# Reshaping a nanobody against a phage tail assembly protein

The surface this nanobody covers is largely helical, with neighbouring strand and loop residues completing the patch. It belongs to a phage tail assembly protein from Phyllobacteriaceae.

Target sequence: MYRLDPNPTFWAKVTVRPLGGGANEDFRVKFRALPASEYNAYDLNNPEQTRDFLVDTLEDVEDIQTLDGKSLAYSDAIRDQLIDLSHVRLAMVNAYHATFREALSGN

Starting nanobody: QVQLVESGGGLVQAGGSLRLSCAASGSIFGVFKMGWYRQAPGKQRELVAAILRSGRINYADSVKGRFTLSRDNAKNTVYLQMNSLKPEDTAVYYCNVYRPEDYWGQGTQVTVSS

Here is the predicted structure of the unmutated complex.
């Protein structure tokens, strides 16, 4: 029997290219998977709506550290810092889409 | 952790109005979604209206313009004002909070007679 979960979640690997050079850096984000009717309400070409999308879907993060190697747990402040960095924000959106490429294509 | 108390359901004639309330007894600070779903007999539970963490409100297409969701943050309560009710709105209405775990109310019956 299938039980309909209105709020399914998934972990995705986010790959970030460092602005200062060096190897790509990865972290993990737990997203809430939006049904198509909710996803389609966002215009992800609009920066404020992209922020809203990430605020509404980003539930947890892992594998984030300070420069001195202290692990950072999820907080709304850490979420907002990640979203404010354009290359990281884009990487998070790309990670979301990569998980749902076939489902979100509208085919 | 979070207990939801629903009220306001009942029997109403088509074209009438009802107002549903859902009060949360625990903290709802930082919840991702709060609102209402409904389930008619033999059908899947469907979203009716929800307020998202960003402040956006999503409505099902079938209720847009007729139902209005509102929230009183001081009372941890959401209200669903249902106007211009139709027989197809007949269902059990469930309050839902997603925080990231789902919390559900017991459901309240809304019956719209023709």
């Amino acid at each position: 029997m299938y039980r309909l979960d209105p709020n399914p979640t998934f972990w995705a690997k986010v790959t970030v290219r460092p602005l200062g050079g060096g190897a790509n850096e990865d972290f993990r984000v737990k997203f809430r998977a939006l049904p198509a009717s909710e996803y389609n309400a966002y215009d992800l070409n609009n920066p404020e709506q992209t922020r809203d999308f990430l605020v509404d879907t980003l539930e947890d993060v892992e594998d984030i550290q300070t420069l001195d190697g202290k692990s950072l747990a999820y907080s709304d402040a850490i979420r907002d810092q990640l979203i404010d960095l354009s290359h990281v924000r884009l990487a998070m959106v790309n990670a979301y889409h990569a998980t749902f490429r076939e489902a979100l294509s509208g085919n | 952790q979070v207990q939801l108390v629903e009220s306001g359901g009942g029997l109403v004639q088509a074209g009438g109005s009802l107002r549903l309330s859902c009060a949360a007894s625990g903290s709802i600070f930082g919840v991702f979604k709060m609102g209402w779903y409904r389930q008619a007999p033999g059908k899947q539970r469907e979203l009716v209206a929800a307020i998202l963490r960003s402040g956006r409100i999503n409505y099902a297409d079938s209720v847009k313009g007729r139902f209005t969701l509102s929230r009183d943050n001081a009372k941890n309560t959401v209200y669903l004002q249902m106007n211009s009710l139709k027989p197809e709105d007949t269902a059990v209405y469930y309050c839902n909070v997603y925080r990231p775990e789902d919390y559900w109310g017991q459901g309240t019956q809304v019956t719209v007679s023709s």

All structures and binding effects here are computed, and would take experiments to confirm. Each round applies script-chosen replacements to the working design, the best so far. Numbering runs sequentially along each chain, without an antibody scheme, and residues are the binder's unless labelled as the target's.

## Round 1: asparagine 58 to isoleucine, tyrosine 98 to leucine

Asn58, in the CDR2 loop, grazes target Glu38. Tyr98, in CDR3, rests against target Asn7, Arg32 and Glu59, hydrogen-bonding to the last. Does the variant hold on any differently?

Prediction: Yes, it holds better and becomes the working design.

Ile58 brushes target Glu38 and Ala41, Leu98 keeps only target Asn7, and Phe32 now meets target Arg32. Several polar links disappear, so the contacts don't readily explain the gain.

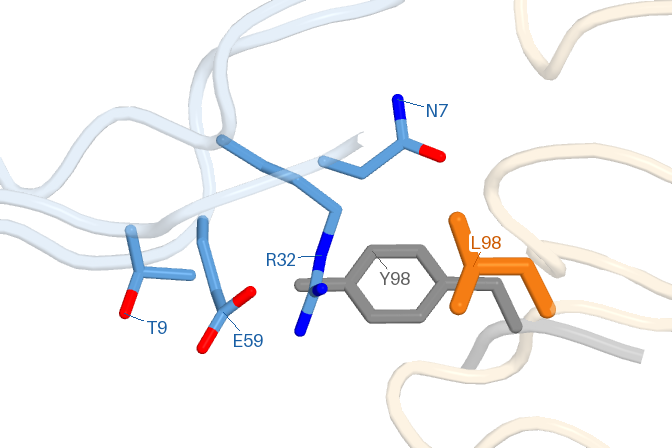
Tyrosine 98 to leucine near target Asn7, Arg32 and Glu59, with the old side chain gray, the new one orange and target residues blue. In every panel, a dashed line is a polar contact in that particular model; the description keeps to bonds found in a majority of the models.

## Round 2: arginine 53 to serine, serine 54 to arginine, isoleucine 58 to serine, leucine 98 to glycine

In CDR2, Arg53 hydrogen-bonds to the target backbone at Val55 and Leu58, and Ser54 to target Asp56. Ile58 and Leu98 sit as just described. Is this variant worth pursuing?

Prediction: No, it binds far worse.

No reliable binding arrangement emerges, possibly because those hydrogen bonds are disrupted.

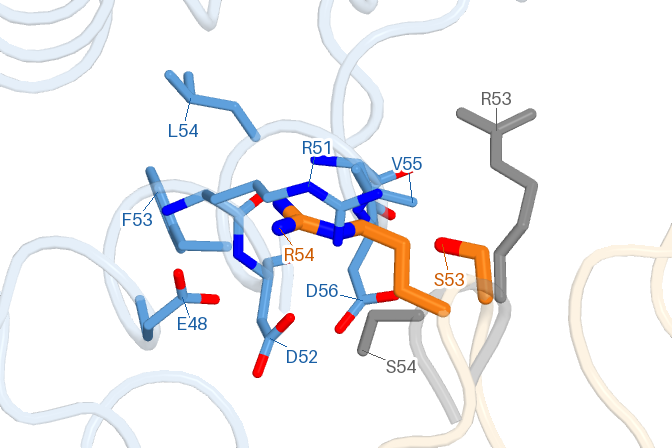
Arginine 53 to serine and serine 54 to arginine, overlaid on the earlier pose near target Val55 and Asp56.

## Round 3: phenylalanine 32 to lysine, arginine 53 to tyrosine, serine 54 to lysine, isoleucine 58 to histidine

Phe32, in CDR1, leans on target Arg32. Arg53 and Ser54 grip target Val55 and Asp56, while Ile58 skims target Glu38. Tighter or looser?

Prediction: Much looser.

The binder's placement becomes uncertain, and no single replacement can be blamed.

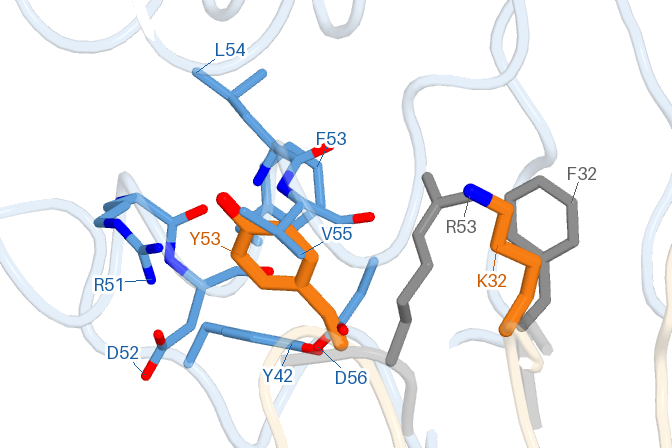
Arginine 53 to tyrosine and phenylalanine 32 to lysine, overlaid near target Val55 and Asp56.

## Round 4: arginine 53 to leucine, serine 54 to asparagine

Both old residues touch target Val55 and bond through their backbones to target Asp56. Should we anticipate weaker binding?

Prediction: Yes, far weaker.

With no dependable complex to inspect, the inference is that at least one of these side chains anchors the loop.

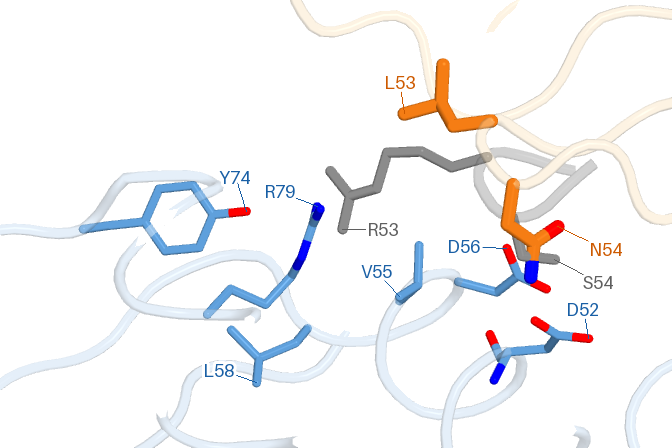
Arginine 53 to leucine and serine 54 to asparagine, overlaid near target Val55, Asp56 and Leu58.

## Round 5: phenylalanine 32 to tyrosine, leucine 98 to proline

Phe32 contacts target Arg32, and Leu98 contacts target Asn7. Would this pair mature affinity?

Prediction: No, it erodes affinity.

Tyr32 adds a hydrogen bond to target Asn7, but Pro98 loses contact, and Arg99 approaches target Arg32. Lost packing, charge repulsion or proline's rigidity may outweigh the new bond.

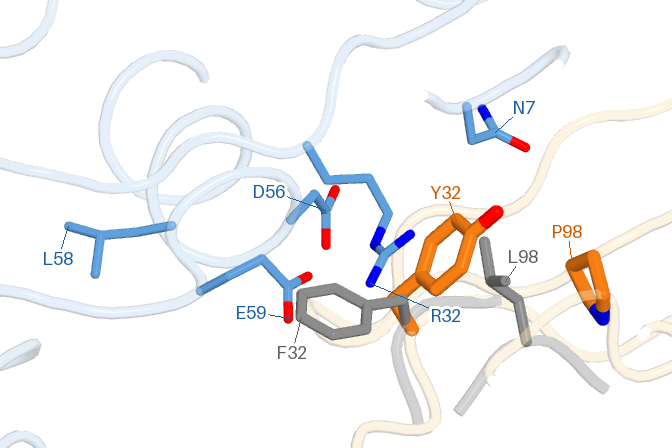
Phenylalanine 32 to tyrosine and leucine 98 to proline, near target Asn7 and Arg32.

## Round 6: phenylalanine 32 to alanine, leucine 52 to isoleucine, serine 54 to threonine, arginine 56 to phenylalanine

Phe32 meets target Arg32, Leu52 and Ser54 meet target Asp56, and Arg56 reaches target Ala41 and Tyr42. Do these replacements damage the interface?

Prediction: Yes, binding likely suffers badly.

No convincing fit appears. Isoleucine and threonine branch close to the backbone and might crowd CDR2, though neither is tested alone.

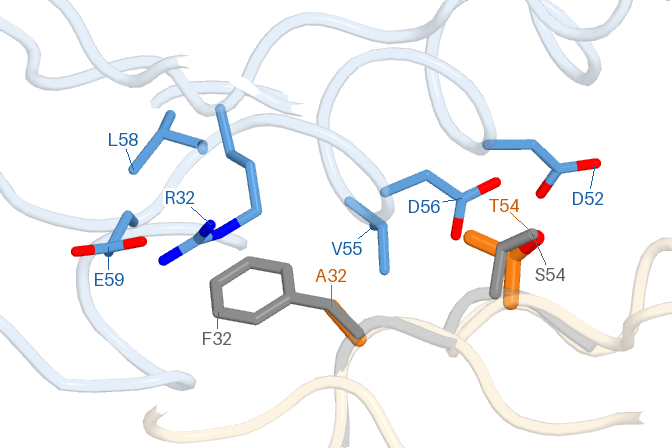
Phenylalanine 32 to alanine and serine 54 to threonine, overlaid near target Arg32 and Asp56.

## Round 7: lysine 33 to glutamine, serine 54 to arginine

Lys33 hydrogen-bonds to target Asn7 and forms a salt bridge with target Glu38. Ser54 bonds to target Asp56. Does the binder's hold change?

Prediction: Yes, it loses much of its hold.

Its position is unresolved. Losing the salt bridge and enlarging residue 54 could both contribute.

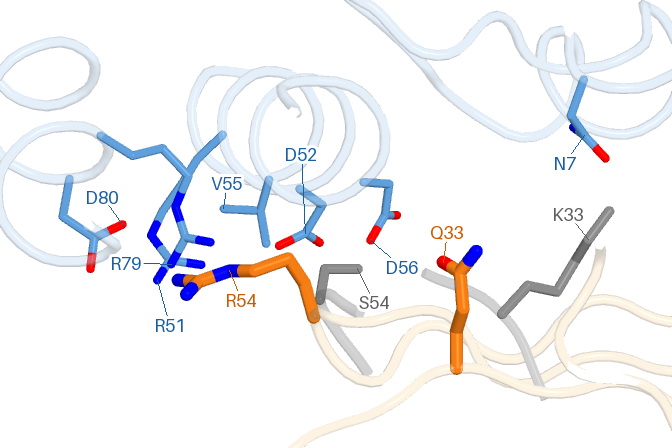
Serine 54 to arginine and lysine 33 to glutamine, overlaid near target Asn7 and Asp56.

## Round 8: serine 54 to methionine

Ser54 nestles against target Asp52 and Val55, bonding to target Asp56 through both backbone and hydroxyl. Is methionine worth pursuing?

Prediction: No, it binds far worse.

This replacement alone leaves no trustworthy complex. Methionine lacks the hydroxyl and probably needs too much room.

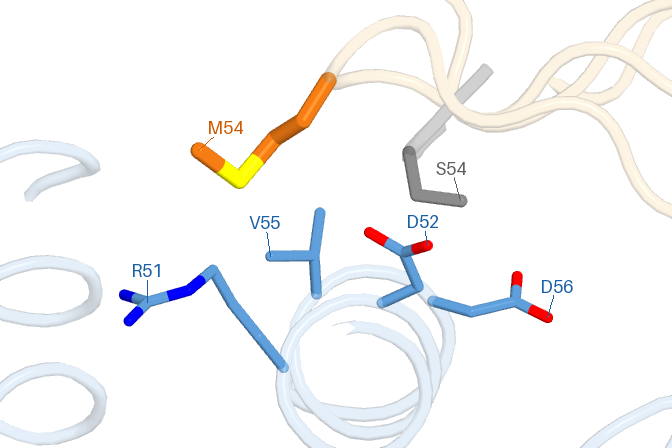
Serine 54 to methionine, near target Asp52, Val55 and Asp56.

## Round 9: serine 54 to lysine

The same serine sits beside the target's acidic Asp52 and Asp56. Tighter or looser with lysine?

Prediction: Far looser.

Again the binder finds no clear seat. Complementary charge apparently cannot substitute for serine's small size and short-range hydrogen bond.

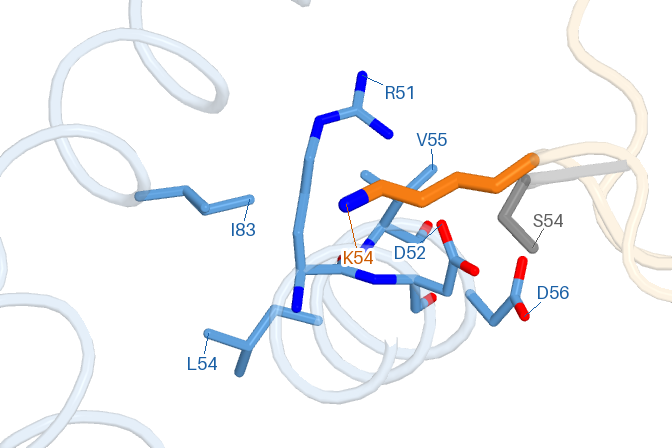
Serine 54 to lysine, overlaid near target Asp52 and Asp56.

## Round 10: isoleucine 58 to arginine

Ile58 makes only glancing contact with target Glu38 and Ala41. Would one expect weaker binding?

Prediction: Yes, much weaker.

No reliable placement results. Such light contacts hardly explain the loss, though arginine may be too long to fit.

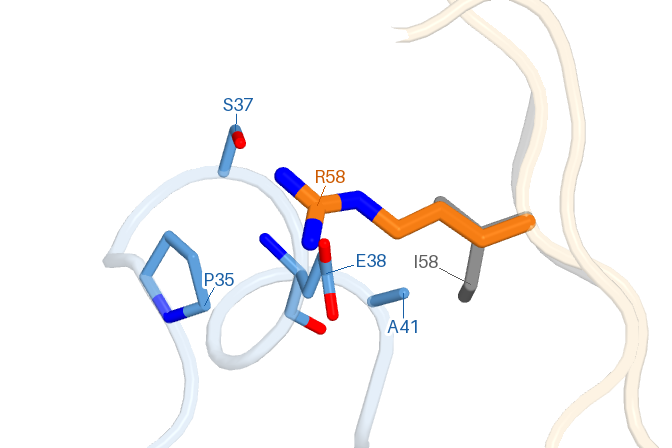
Isoleucine 58 to arginine, overlaid near target Glu38 and Ala41.

## Round 11: phenylalanine 32 to lysine, leucine 52 to methionine

Phe32 lies against target Arg32, and Leu52 against target Asp56. Is this an affinity-maturing change?

Prediction: Yes, affinity improves, and both replacements carry forward.

Lys32 forms a salt bridge with target Glu59, Met52 stays against target Asp56, and Arg56 pairs with target Asp52. Better charge matching plausibly helps.

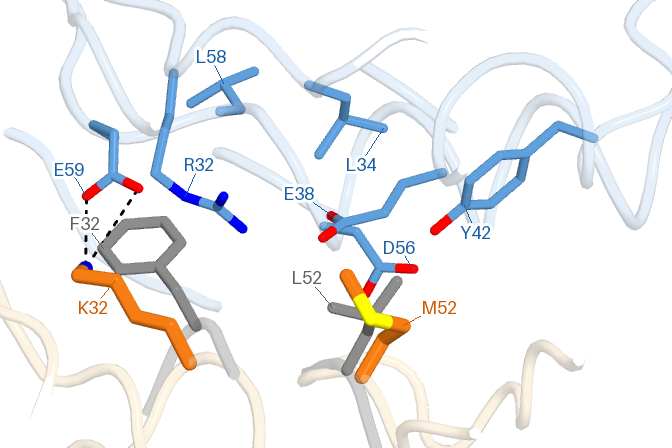
Phenylalanine 32 to lysine and leucine 52 to methionine, near target Asp56 and Glu59.

## Round 12: arginine 56 to lysine

Arg56 lies along target Tyr42 and Gln49 and forms a salt bridge with target Asp52. Does lysine damage the interface?

Prediction: No, it likely benefits binding, and joins the working design.

Lys56 touches target Ala41 and Tyr42, hydrogen-bonding to the alanine's backbone. Why this outweighs the lost salt bridge is unclear.

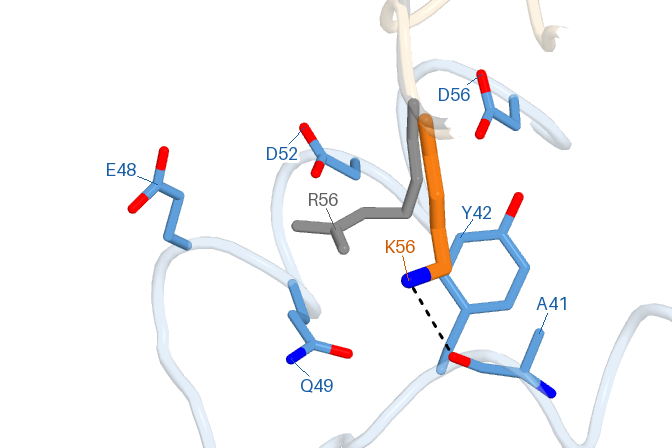
Arginine 56 to lysine, near target Ala41, Tyr42 and Asp52.

## Round 13: arginine 53 to tyrosine, isoleucine 58 to proline

Arg53 bonds to the target backbone, and Ile58 now rests on target Glu38, Ala41 and Tyr42. Does the variant hold on differently?

Prediction: Yes, its hold weakens greatly.

The complex is poorly defined. Tyrosine probably cannot reproduce arginine's hydrogen bonds, and proline may distort the backbone.

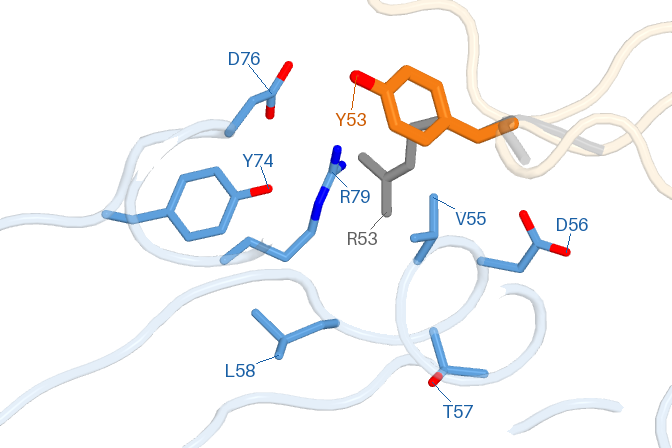
Arginine 53 to tyrosine, overlaid near target Val55, Asp56 and Leu58.

## Round 14: arginine 99 to lysine

Arg99, in CDR3, has no lasting contact with the target. Is lysine worth pursuing?

Prediction: Not for binding, which is about unchanged.

Lys99 keeps the charge and also stays out of contact. The working design retains arginine.

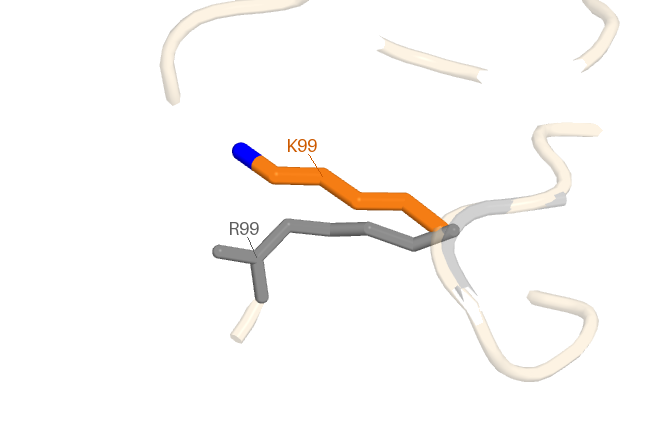
Arginine 99 to lysine, with no target residue close enough to draw.

## Round 15: leucine 98 to glycine, aspartate 102 to threonine

Leu98 now touches target Asn7 and Arg32, and Asp102 hydrogen-bonds to that asparagine. Tighter or looser?

Prediction: Looser.

Neither new residue keeps contact, and Lys32 loses its salt bridge with target Glu59, which pairs with Arg53 instead. CDR3 seems to steady this edge of the interface.

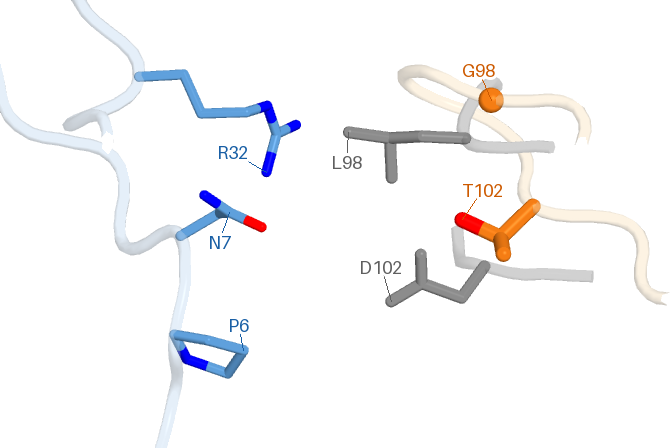
Leucine 98 to glycine and aspartate 102 to threonine, near target Asn7 and Arg32.

## Round 16: methionine 34 to arginine, lysine 56 to arginine, arginine 99 to lysine, proline 100 to aspartate

Of the old residues, only Lys56 consistently makes contact, at target Ala41 and Tyr42. Should we anticipate weaker binding?

Prediction: No, better binding, and all four replacements carry forward.

Arg56 recovers its salt bridge with target Asp52, while the others make no steady contact. Since lysine fares better in round 12, the gain may depend on indirect effects of those other replacements.

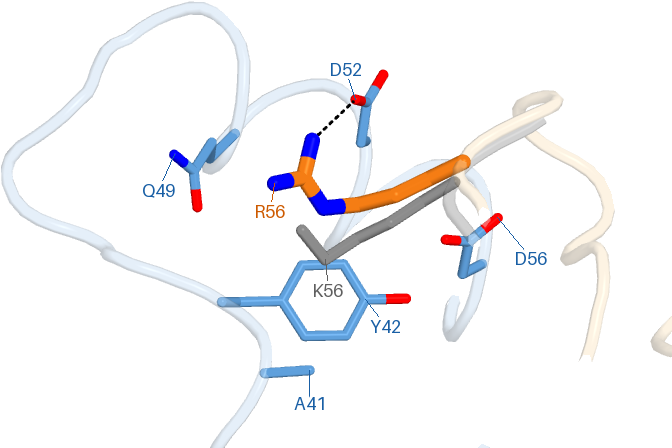
Lysine 56 to arginine, near target Tyr42, Gln49 and Asp52.

## Round 17: methionine 52 to histidine, aspartate 102 to threonine

Met52 presses against target Asp56, and Asp102 bonds to target Asn7. Would this mature affinity?

Prediction: No, it erodes affinity sharply.

His52 hydrogen-bonds to target Tyr42, Thr102 loses contact, and the binder shifts. Lys32 loses its salt bridge, and Arg53 its bonds to target Val55 and Asp56, probably a poor trade.

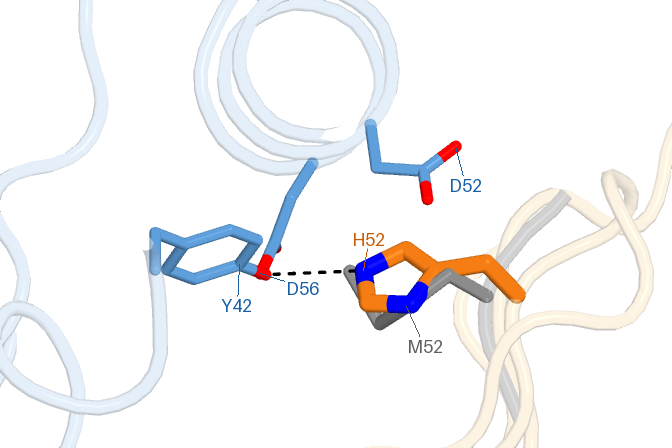
Methionine 52 to histidine near target Tyr42, Asp52 and Asp56, with the old binder laid onto the new pose.

## Round 18: lysine 32 to tyrosine, arginine 53 to tryptophan

Lys32 pairs with target Glu59, and Arg53 holds the target backbone. Do aromatic replacements damage the interface?

Prediction: Yes, binding likely suffers severely.

No credible arrangement remains, perhaps because neutral rings cannot replace those polar links.

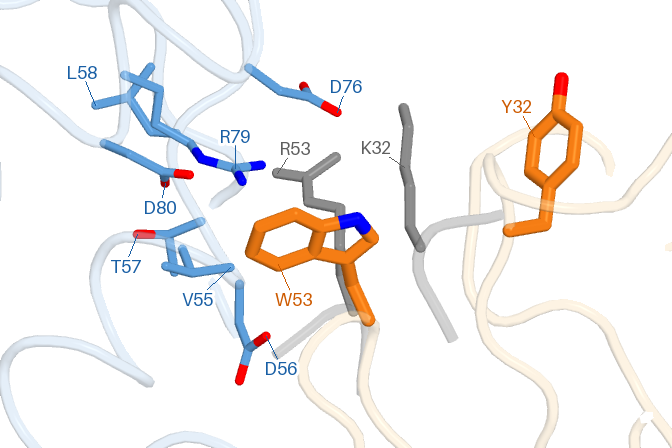
Arginine 53 to tryptophan and lysine 32 to tyrosine, overlaid near target Val55, Asp56 and Leu58.

## Round 19: methionine 52 to leucine

Met52 rests on target Asp56. Does restoring leucine change the binder's hold?

Prediction: Yes, it holds less well, so methionine stays.

Leu52 touches the same residue, so the contacts don't explain the loss. Methionine's flexible, unbranched chain may simply fit better.

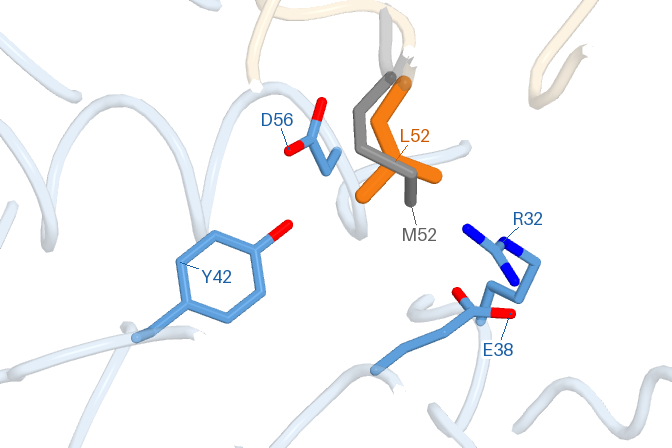
Methionine 52 to leucine, near target Tyr42 and Asp56.

## The resulting design

The round 16 design is best overall, with a confidently modelled interface and far better predicted binding than the start. It carries Lys32, Arg34, Met52, Ile58, Leu98, Lys99 and Asp100.

Final sequence: QVQLVESGGGLVQAGGSLRLSCAASGSIFGVKKRGWYRQAPGKQRELVAAIMRSGRIIYADSVKGRFTLSRDNAKNTVYLQMNSLKPEDTAVYYCNVLKDEDYWGQGTQVTVSS

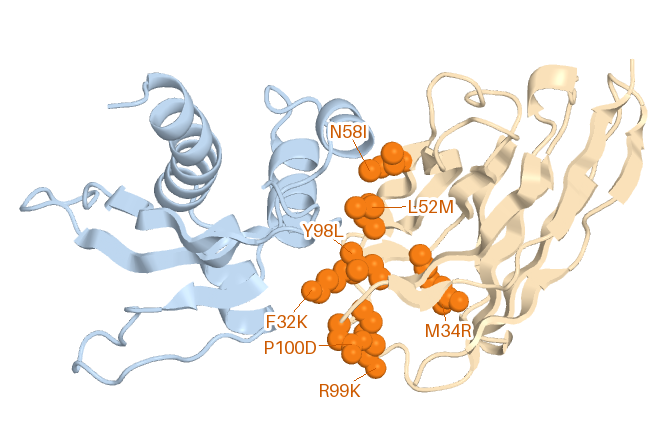
The final complex, with the target pale blue, the binder pale orange and side chains that differ from the start as orange spheres.

## What this target wants

The predictions favor an interface built around CDR2. Small, polar Ser54 and flexible Met52 meet target Asp56, Arg53 bonds to the target backbone, and hydrophobic Ile58 lies by target Ala41 and Tyr42. Around them, positive side chains at 32, 33 and 56 pair with target Glu59, Glu38 and Asp52 respectively, while Leu98 packs against target Asn7 and Asp102 hydrogen-bonds to it.

The clearest things to avoid, each tested alone, are long side chains at 54, arginine at 58 and leucine in place of Met52. The predictions also disfavor replacing Arg53 or Asp102, or putting glycine or proline at 98, although that evidence comes only from combined replacements.